# Designing a minibinder for a bacterial HTH cro/C1-type domain

The target was a bacterial HTH cro/C1-type domain-containing protein.

Target sequence: MGTKLPRKLEQKMQIVGEQIRLARLRRNLSIAQVAERATCSPLTVSRIEKGVPTVAIGIYLRVLYALQLDDDILLLAKEDAMGKALQDLSLKQRERASKKE

Starting binder sequence: HPPTNREAEDAFDKFDDAFEAILEDNGFSEAFIDRVLNKVMAEYVKAEKKQKYDQEYLRDLKNAAKEELGEEFGLVEEEFDEALKALEEALNQ

A model of the two together, with the target as the first chain:
């Protein structure tokens, strides 16, 4: 019934959750301590660490902030090689058309 | 020997997953399941602060579940007890 992702996307969320869990453990923080810093319940932190996709991205960001990893969100879509390649093709086509004029 | 906080967290995590699945399989709503699991998680947090994962802790987990489920606890009691036994065994490793 709930919101389910396709398995390949679910697996990516699980990897993100595990990375967050390991980051917390490296800092010797309990689930309760992160929950307090992130202003959410301990159950919500546990769900984030399992990659539950129905937890709001803002809550993920608050947990990342509690771990001093909030800048990681700025990497989403930052490196867009395919989009940049498509843009370069469009610019080259306009340049060729312009030279014929 | 008593478990470390890390071992107890890992053991509880598996129990929490198992109990969530039990509740889902018995058709409880997502909102209700969240309320039950939050109350059970609160008992884990108390035990973690005391660093004490004994029979009192196991009773507190069961009592939290029973209080929230009320008469409906009977629907899940056998499976809950199996999950709780697995938690106890993990804590005693």
């Amino acid at each position: 019934m709930g919101t389910k992702l396709p398995r390949k996307l679910e697996q990516k969320m699980q990897i993100v959750g595990e990375q967050i869990r390991l980051a917390r453990l490296r800092r010797n923080l309990s689930i309760a301590q992160v929950a307090e810093r992130a202003t959410c319940s301990p159950l919500t932190v546990s769900r984030i660490e399992k990659g539950v996709p129905t937890v709001a991205i803002g809550i993920y960001l608050r947990v990342l902030y509690a771990l001093q990893l909030d800048d990681d969100i700025l990497l989403l879509a930052k490196e867009d090689a395919m989009g940049k390649a498509l843009q370069d093709l469009s610019l080259k086509q306009r340049e060729r058309a312009s030279k014929k004029e | 020997h008593p478990p470390t906080n890390r071992e107890a967290e890992d053991a509880f995590d598996k129990f929490d997953d198992a109990f969530e699945a039990i509740l889902e399989d018995n058709g409880f709503s997502e909102a209700f399941i969240d309320r039950v699991l939050n109350k059970v998680m609160a008992e884990y947090v108390k035990a973690e602060k005391k660093q004490k994962y004994d029979q009192e802790y196991l009773r507190d987990l069961k009592n939290a579940a029973k209080e929230e489920l009320g008469e409906e606890f009977g629907l899940v009691e056998e499976e809950f007890d199996e999950a709780l036994k697995a938690l106890e065994e993990a804590l005693n490793q």

All structures and binding effects here are computed predictions that only experiments could confirm.

## 1. V45F

Predicted affinity decreased sharply with V45F. On binder helix 2, valine had rested against target A32 and P42, whereas the phenylalanine variant could not be placed reliably. The ring was probably too bulky for that spot. The starting design remained the reference, the design to beat.

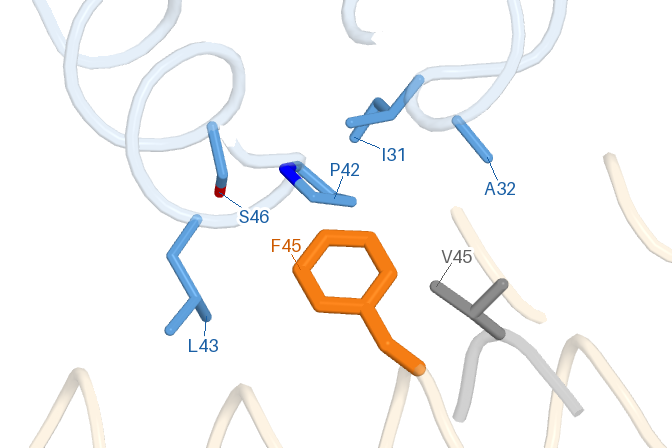
V45F beside target I31, A32, P42, L43 and S46, with the old side chain gray, the new one orange and target residues blue. Each close-up shows one of several predicted models, with close polar atoms joined by dashes; the text goes by what most predictions agree on, which may be fewer bonds.

## 2. M41F

M41F outperformed the reference in silico. Methionine on helix 2 had touched target P42 and L43; phenylalanine kept both and also reached I31 and S46. Binder N38 gained a hydrogen bond to target S41 as well. The broad, rigid ring seemed to cover this largely nonpolar patch more fully, and it was carried forward.

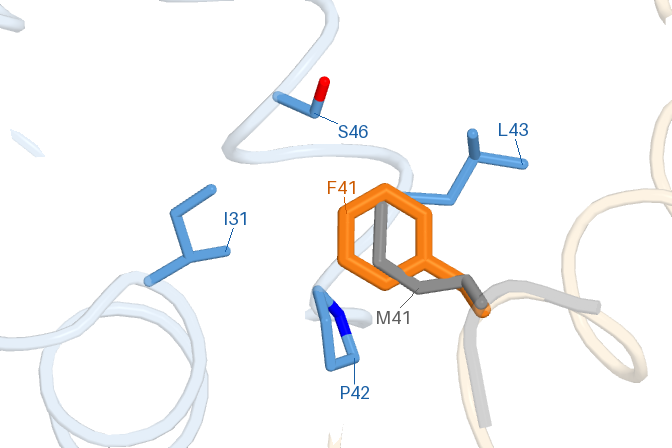
M41F among target I31, P42, L43 and S46.

## 3. E72Y

E72Y caused a large decrease in predicted affinity and was dropped. This helix 4 glutamate had no persistent contact with the target, yet the variant lacked a dependable binding mode. The contacts did not explain the loss.

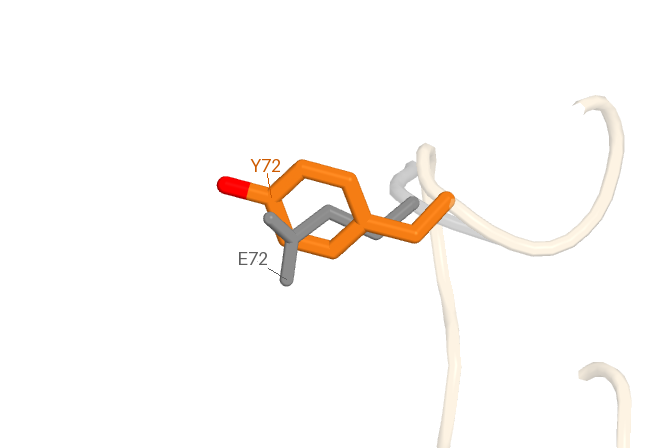
E72Y, with no target residue close enough to draw.

## 4. R6T

R6T left predicted affinity about level, so the reference kept R6. The helix 1 arginine had leaned on target L25 while sitting near the positive charge of target R21, and threonine did neither. Relief from repulsion may have offset the lost packing.

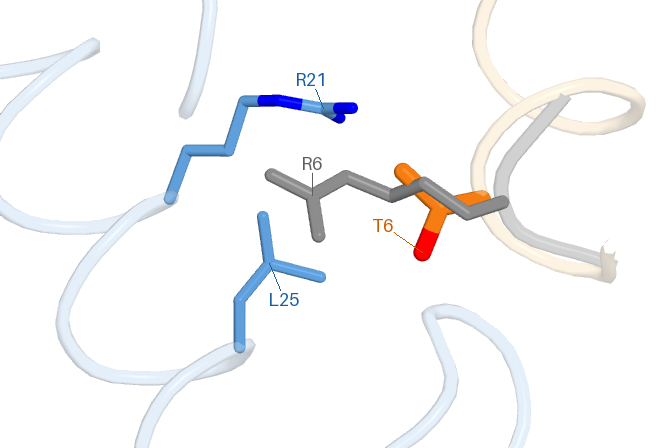
R6T near target R21 and L25.

## 5. V45F

Tried again with F41 in place, V45F underperformed badly in silico and was discarded. Valine's contacts with target A32 and P42 once more gave way to an uncertain placement. The repeat suggested that the ring fitted poorly with either residue at binder position 41.

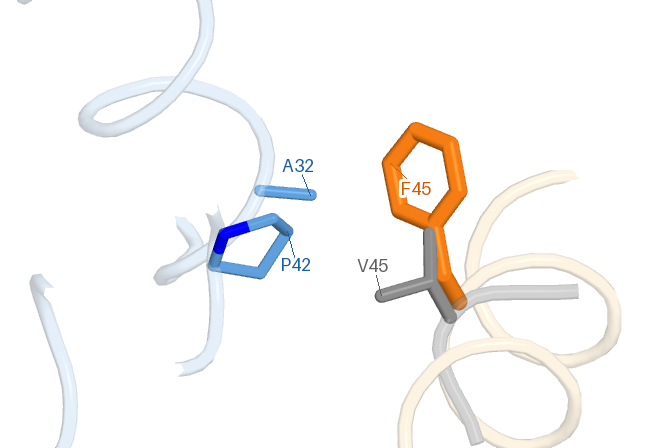
V45F next to target A32 and P42.

## 6. D13S

Predicted affinity increased with D13S, which joined the reference. On helix 1, a salt bridge to target K50 became a hydrogen bond to the same lysine. Binder D16 and D17 already paired with K50, so a third carboxylate may have been surplus. Serine plausibly kept a polar contact while easing repulsion among the acids.

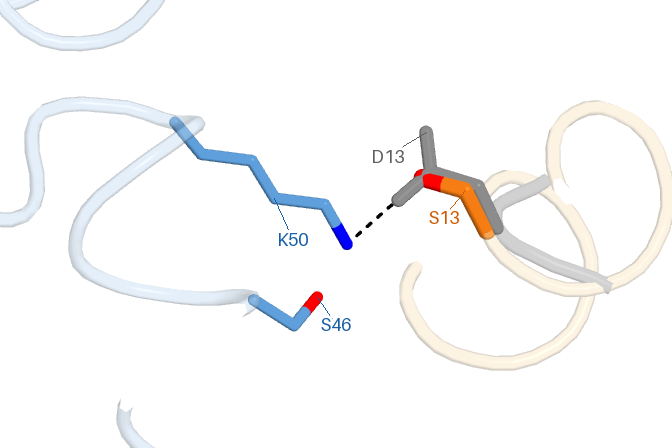
D13S with target S46 and K50.

## 7. T4S

T4S made no appreciable difference in silico and was not kept. Neither side chain at this binder loop position engaged the target consistently, so removing a methyl group presumably mattered little.

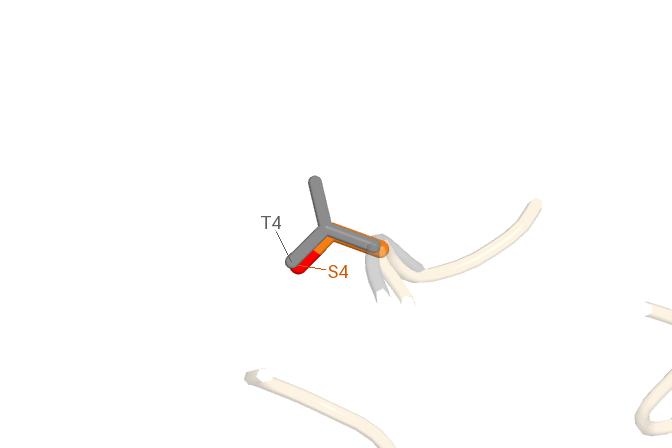
T4S, with no target residue in drawing range.

## 8. D10E

With D10E, predicted affinity was essentially unchanged, and the reference stood. The helix 1 aspartate had only grazed target R21, while the longer glutamate formed a salt bridge with it. Binder R6 also lost its close approach to that arginine. Both changes looked favorable, but an exposed ion pair competes with water and may yield little net gain.

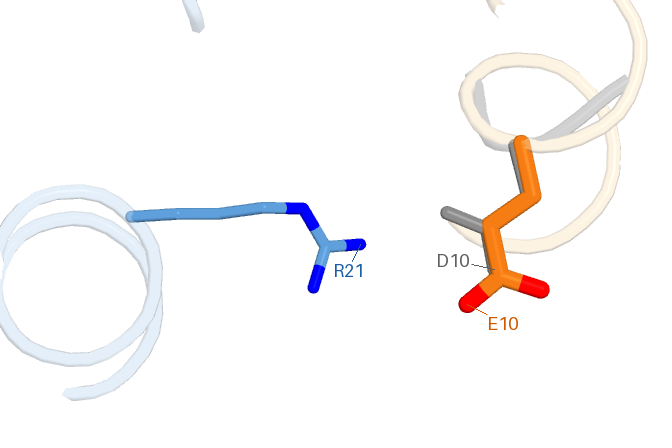
D10E beside target R21.

## 9. D16L, A64V, E72D and G74E

Together, D16L, A64V, E72D and G74E outperformed the reference in silico, and all were retained. On helix 1, position 16 exchanged a salt bridge to target K50 for a light touch on target L43. Position 64 on helix 3 and positions 72 and 74 on helix 4 had no lasting target contacts before or after. Further thinning of the acidic cluster may have helped, but this step could not assign credit to any one mutation.

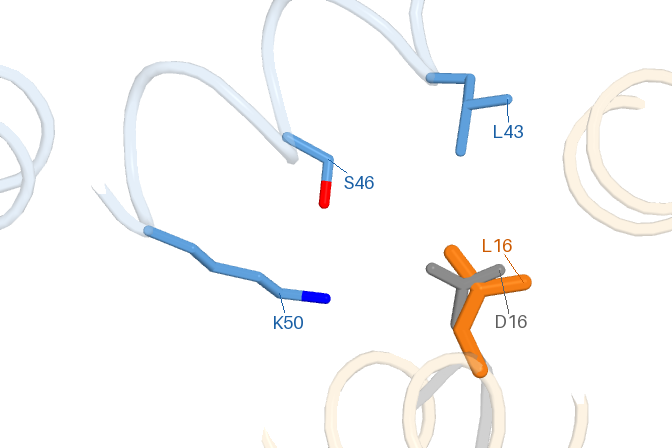
D16L near target L43, S46 and K50.

## 10. D17Y, D34W, N38H and V45W

Combining D17Y, D34W, N38H and V45W decreased predicted affinity steeply, and none was kept. Binder D17 and D34 had formed salt bridges with target K50 and R47, respectively. Binder N38 had engaged target S41 and L43, and V45 had met target A32 and P42. With rings at all these positions, no trustworthy complex emerged. Lost charge pairing and crowding were both plausible causes, and V45W was suspect given the V45F results.

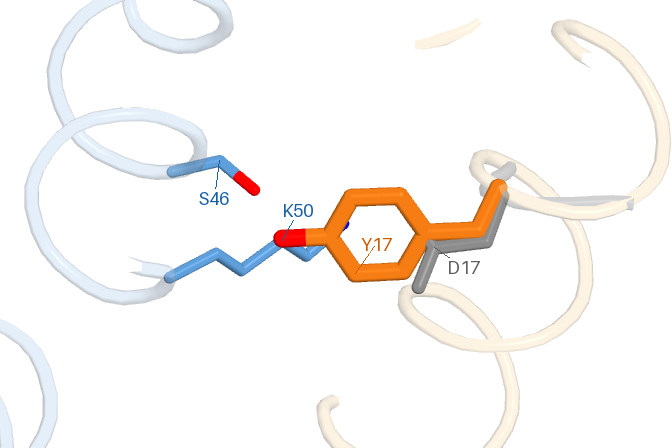
D17Y laid onto the earlier design's pose, with target S46 and K50.

## 11. L16W

L16W underperformed by a wide margin in silico, so leucine stayed. It had only brushed target L43, but replacing it with tryptophan left the binder's placement unresolved. A light contact need not mean spare room, and the indole may have been too large here.

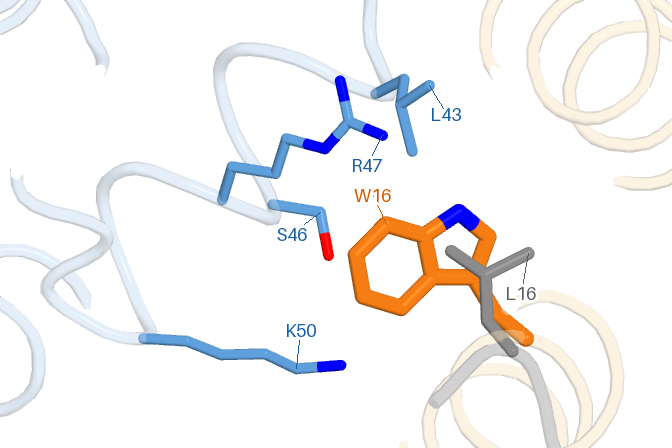
L16W among target L43, S46, R47 and K50.

## 12. N38Q

N38Q performed on a par with the reference in silico and was not adopted. Glutamine preserved this helix 2 position's packing against target L43 but lost the hydrogen bond to target S41. That bond therefore appeared to contribute little.

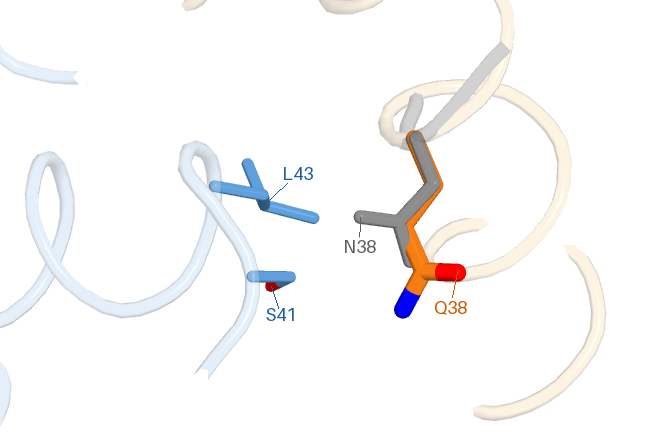
N38Q beside target S41 and L43.

## 13. E9R

A large decrease in predicted affinity followed E9R, which was rejected. The helix 1 glutamate had bridged target R21 and R24 and lain against I31, although it was also near target E49. The arginine variant had no well-defined bound position. Putting a positive charge beside the target's arginines likely outweighed any attraction to E49.

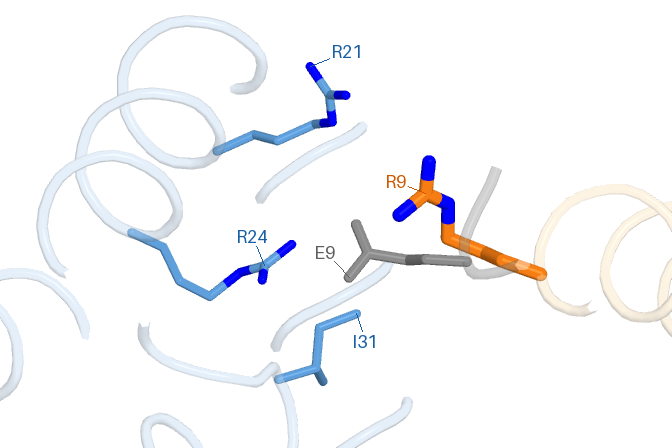
E9R with target R21, R24 and I31.

## 14. D10Q, D17G, E20D and E30Q

The set D10Q, D17G, E20D and E30Q strongly underperformed in silico, leaving the reference unchanged. On helix 1, Q10 and G17 lost the salt bridges their predecessors had made with target R21 and K50. The shorter D20 only skimmed target R47, which E20 had paired with. On helix 2, position 30 shifted its faint contact from target M1 and G2 to R47.

Binder S13 also lost its hydrogen bond to target K50, while binder R6 gained hydrogen bonds to target N28 and the L25 backbone. The weakened charge network probably dominated, and glycine may have loosened the helix, but the individual effects could not be separated.

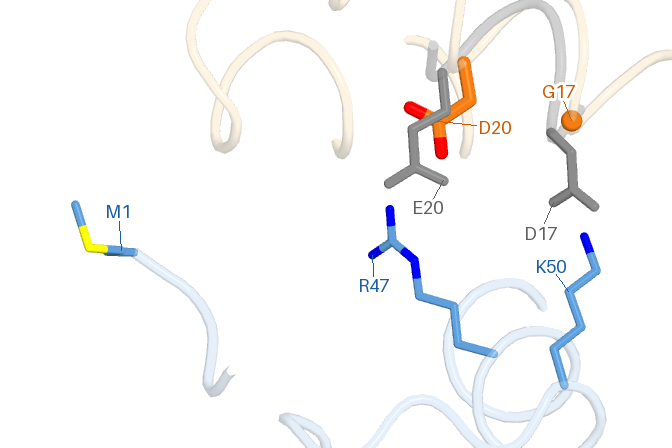
E20D and D17G with target M1, R47 and K50.

## 15. P2G, D25K, F73Y and L87F

Predicted affinity increased with P2G, D25K, F73Y and L87F, making this variant the reference. Binder position 2 lay in a loop, 25 on helix 1, and 73 and 87 on helix 4. None held a sustained target contact in either form, and binder N38 lost its hydrogen bond to target S41. The contacts offered no explanation for the gain.

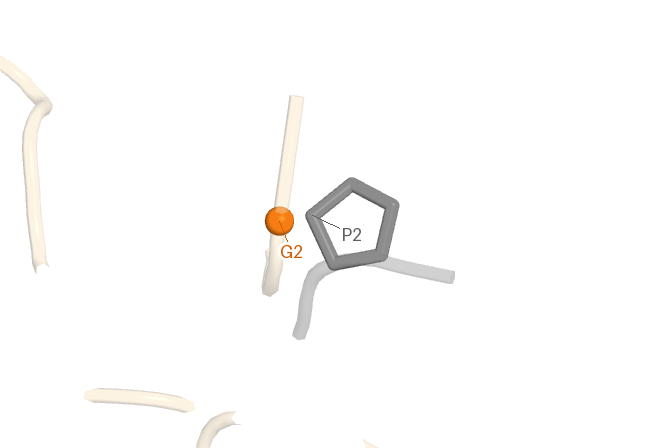
P2G, with no target residue near enough to show.

## 16. E48I

E48I markedly decreased predicted affinity and was set aside. The helix 2 glutamate had made glancing contact with target S30 and A32, which isoleucine did not maintain. So small a loss hardly explained the result, though a nonpolar, beta-branched residue may have suited this part of the helix poorly.

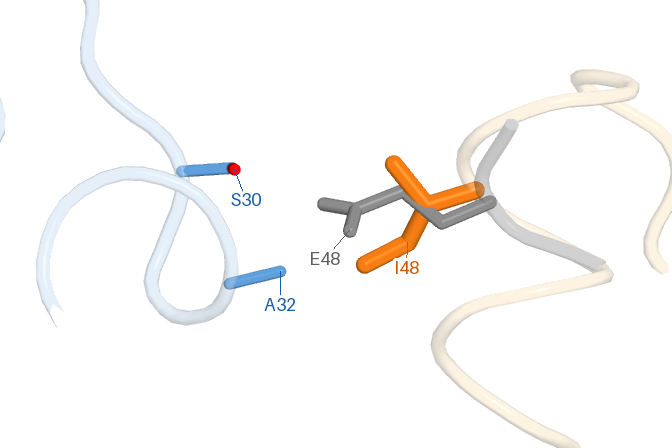
E48I near target S30 and A32.

## 17. F41M

The reversion F41M underperformed in silico, so F41 stayed. Methionine still met target P42 and L43 but no longer reached I31 or S46. This mirrored step 2 and supported wider coverage as the reason for phenylalanine's advantage.

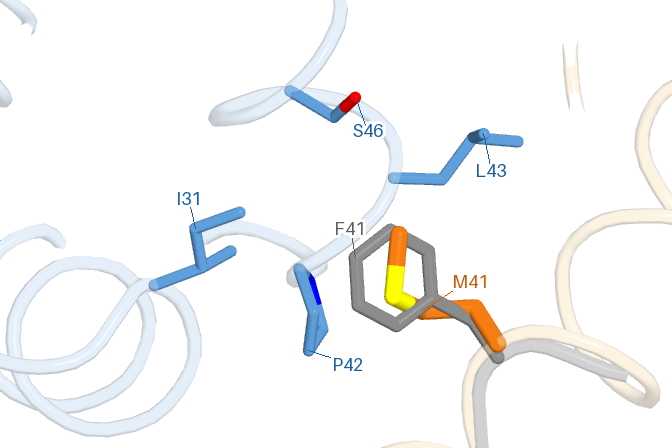
F41M among target I31, P42, L43 and S46.

## The resulting design and what the predictions favor

The best design came from step 15 and far outperformed the start in silico, with a confidently modelled interface. It carried P2G, D13S, D16L, D25K, M41F, A64V, E72D, F73Y, G74E and L87F.

Final sequence: HGPTNREAEDAFSKFLDAFEAILEKNGFSEAFIDRVLNKVFAEYVKAEKKQKYDQEYLRDLKNVAKEELGEDYELVEEEFDEALKAFEEALNQ

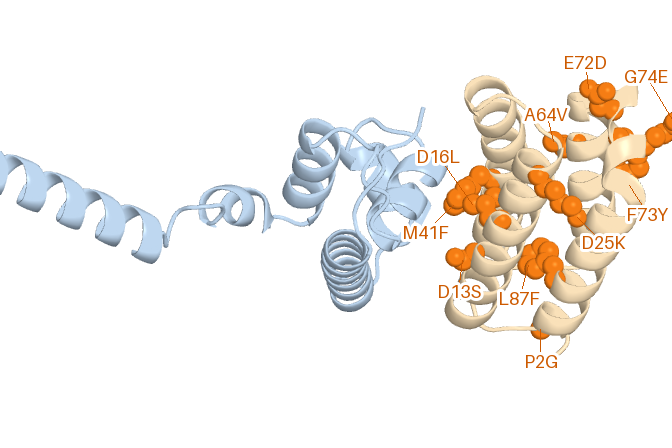
The whole final complex, with the target pale blue, the binder pale orange and side chains that differ from the start as orange spheres.

The predictions favor a nonpolar patch on binder helix 2. Phenylalanine at 41 covers target I31, P42, L43 and S46, flanked by binder L37 and N38 against target L43 and a compact valine at 45 against target A32. Position 38 accepts either asparagine or glutamine.

Around that patch, they favor acids facing the target's basic residues: binder E9 for target R24, D17 for K50, and E20 and D34 for R47. More negative charge is not always better, since a small, neutral hydrogen-bonding serine is preferred to aspartate at binder position 13.

They disfavor bulky aromatics at binder position 45, tryptophan at 16, arginine at 9 and the removal of several salt bridges at once. Tyrosine at 72 and isoleucine at 48 are also predicted to hurt, for reasons the contacts leave unclear.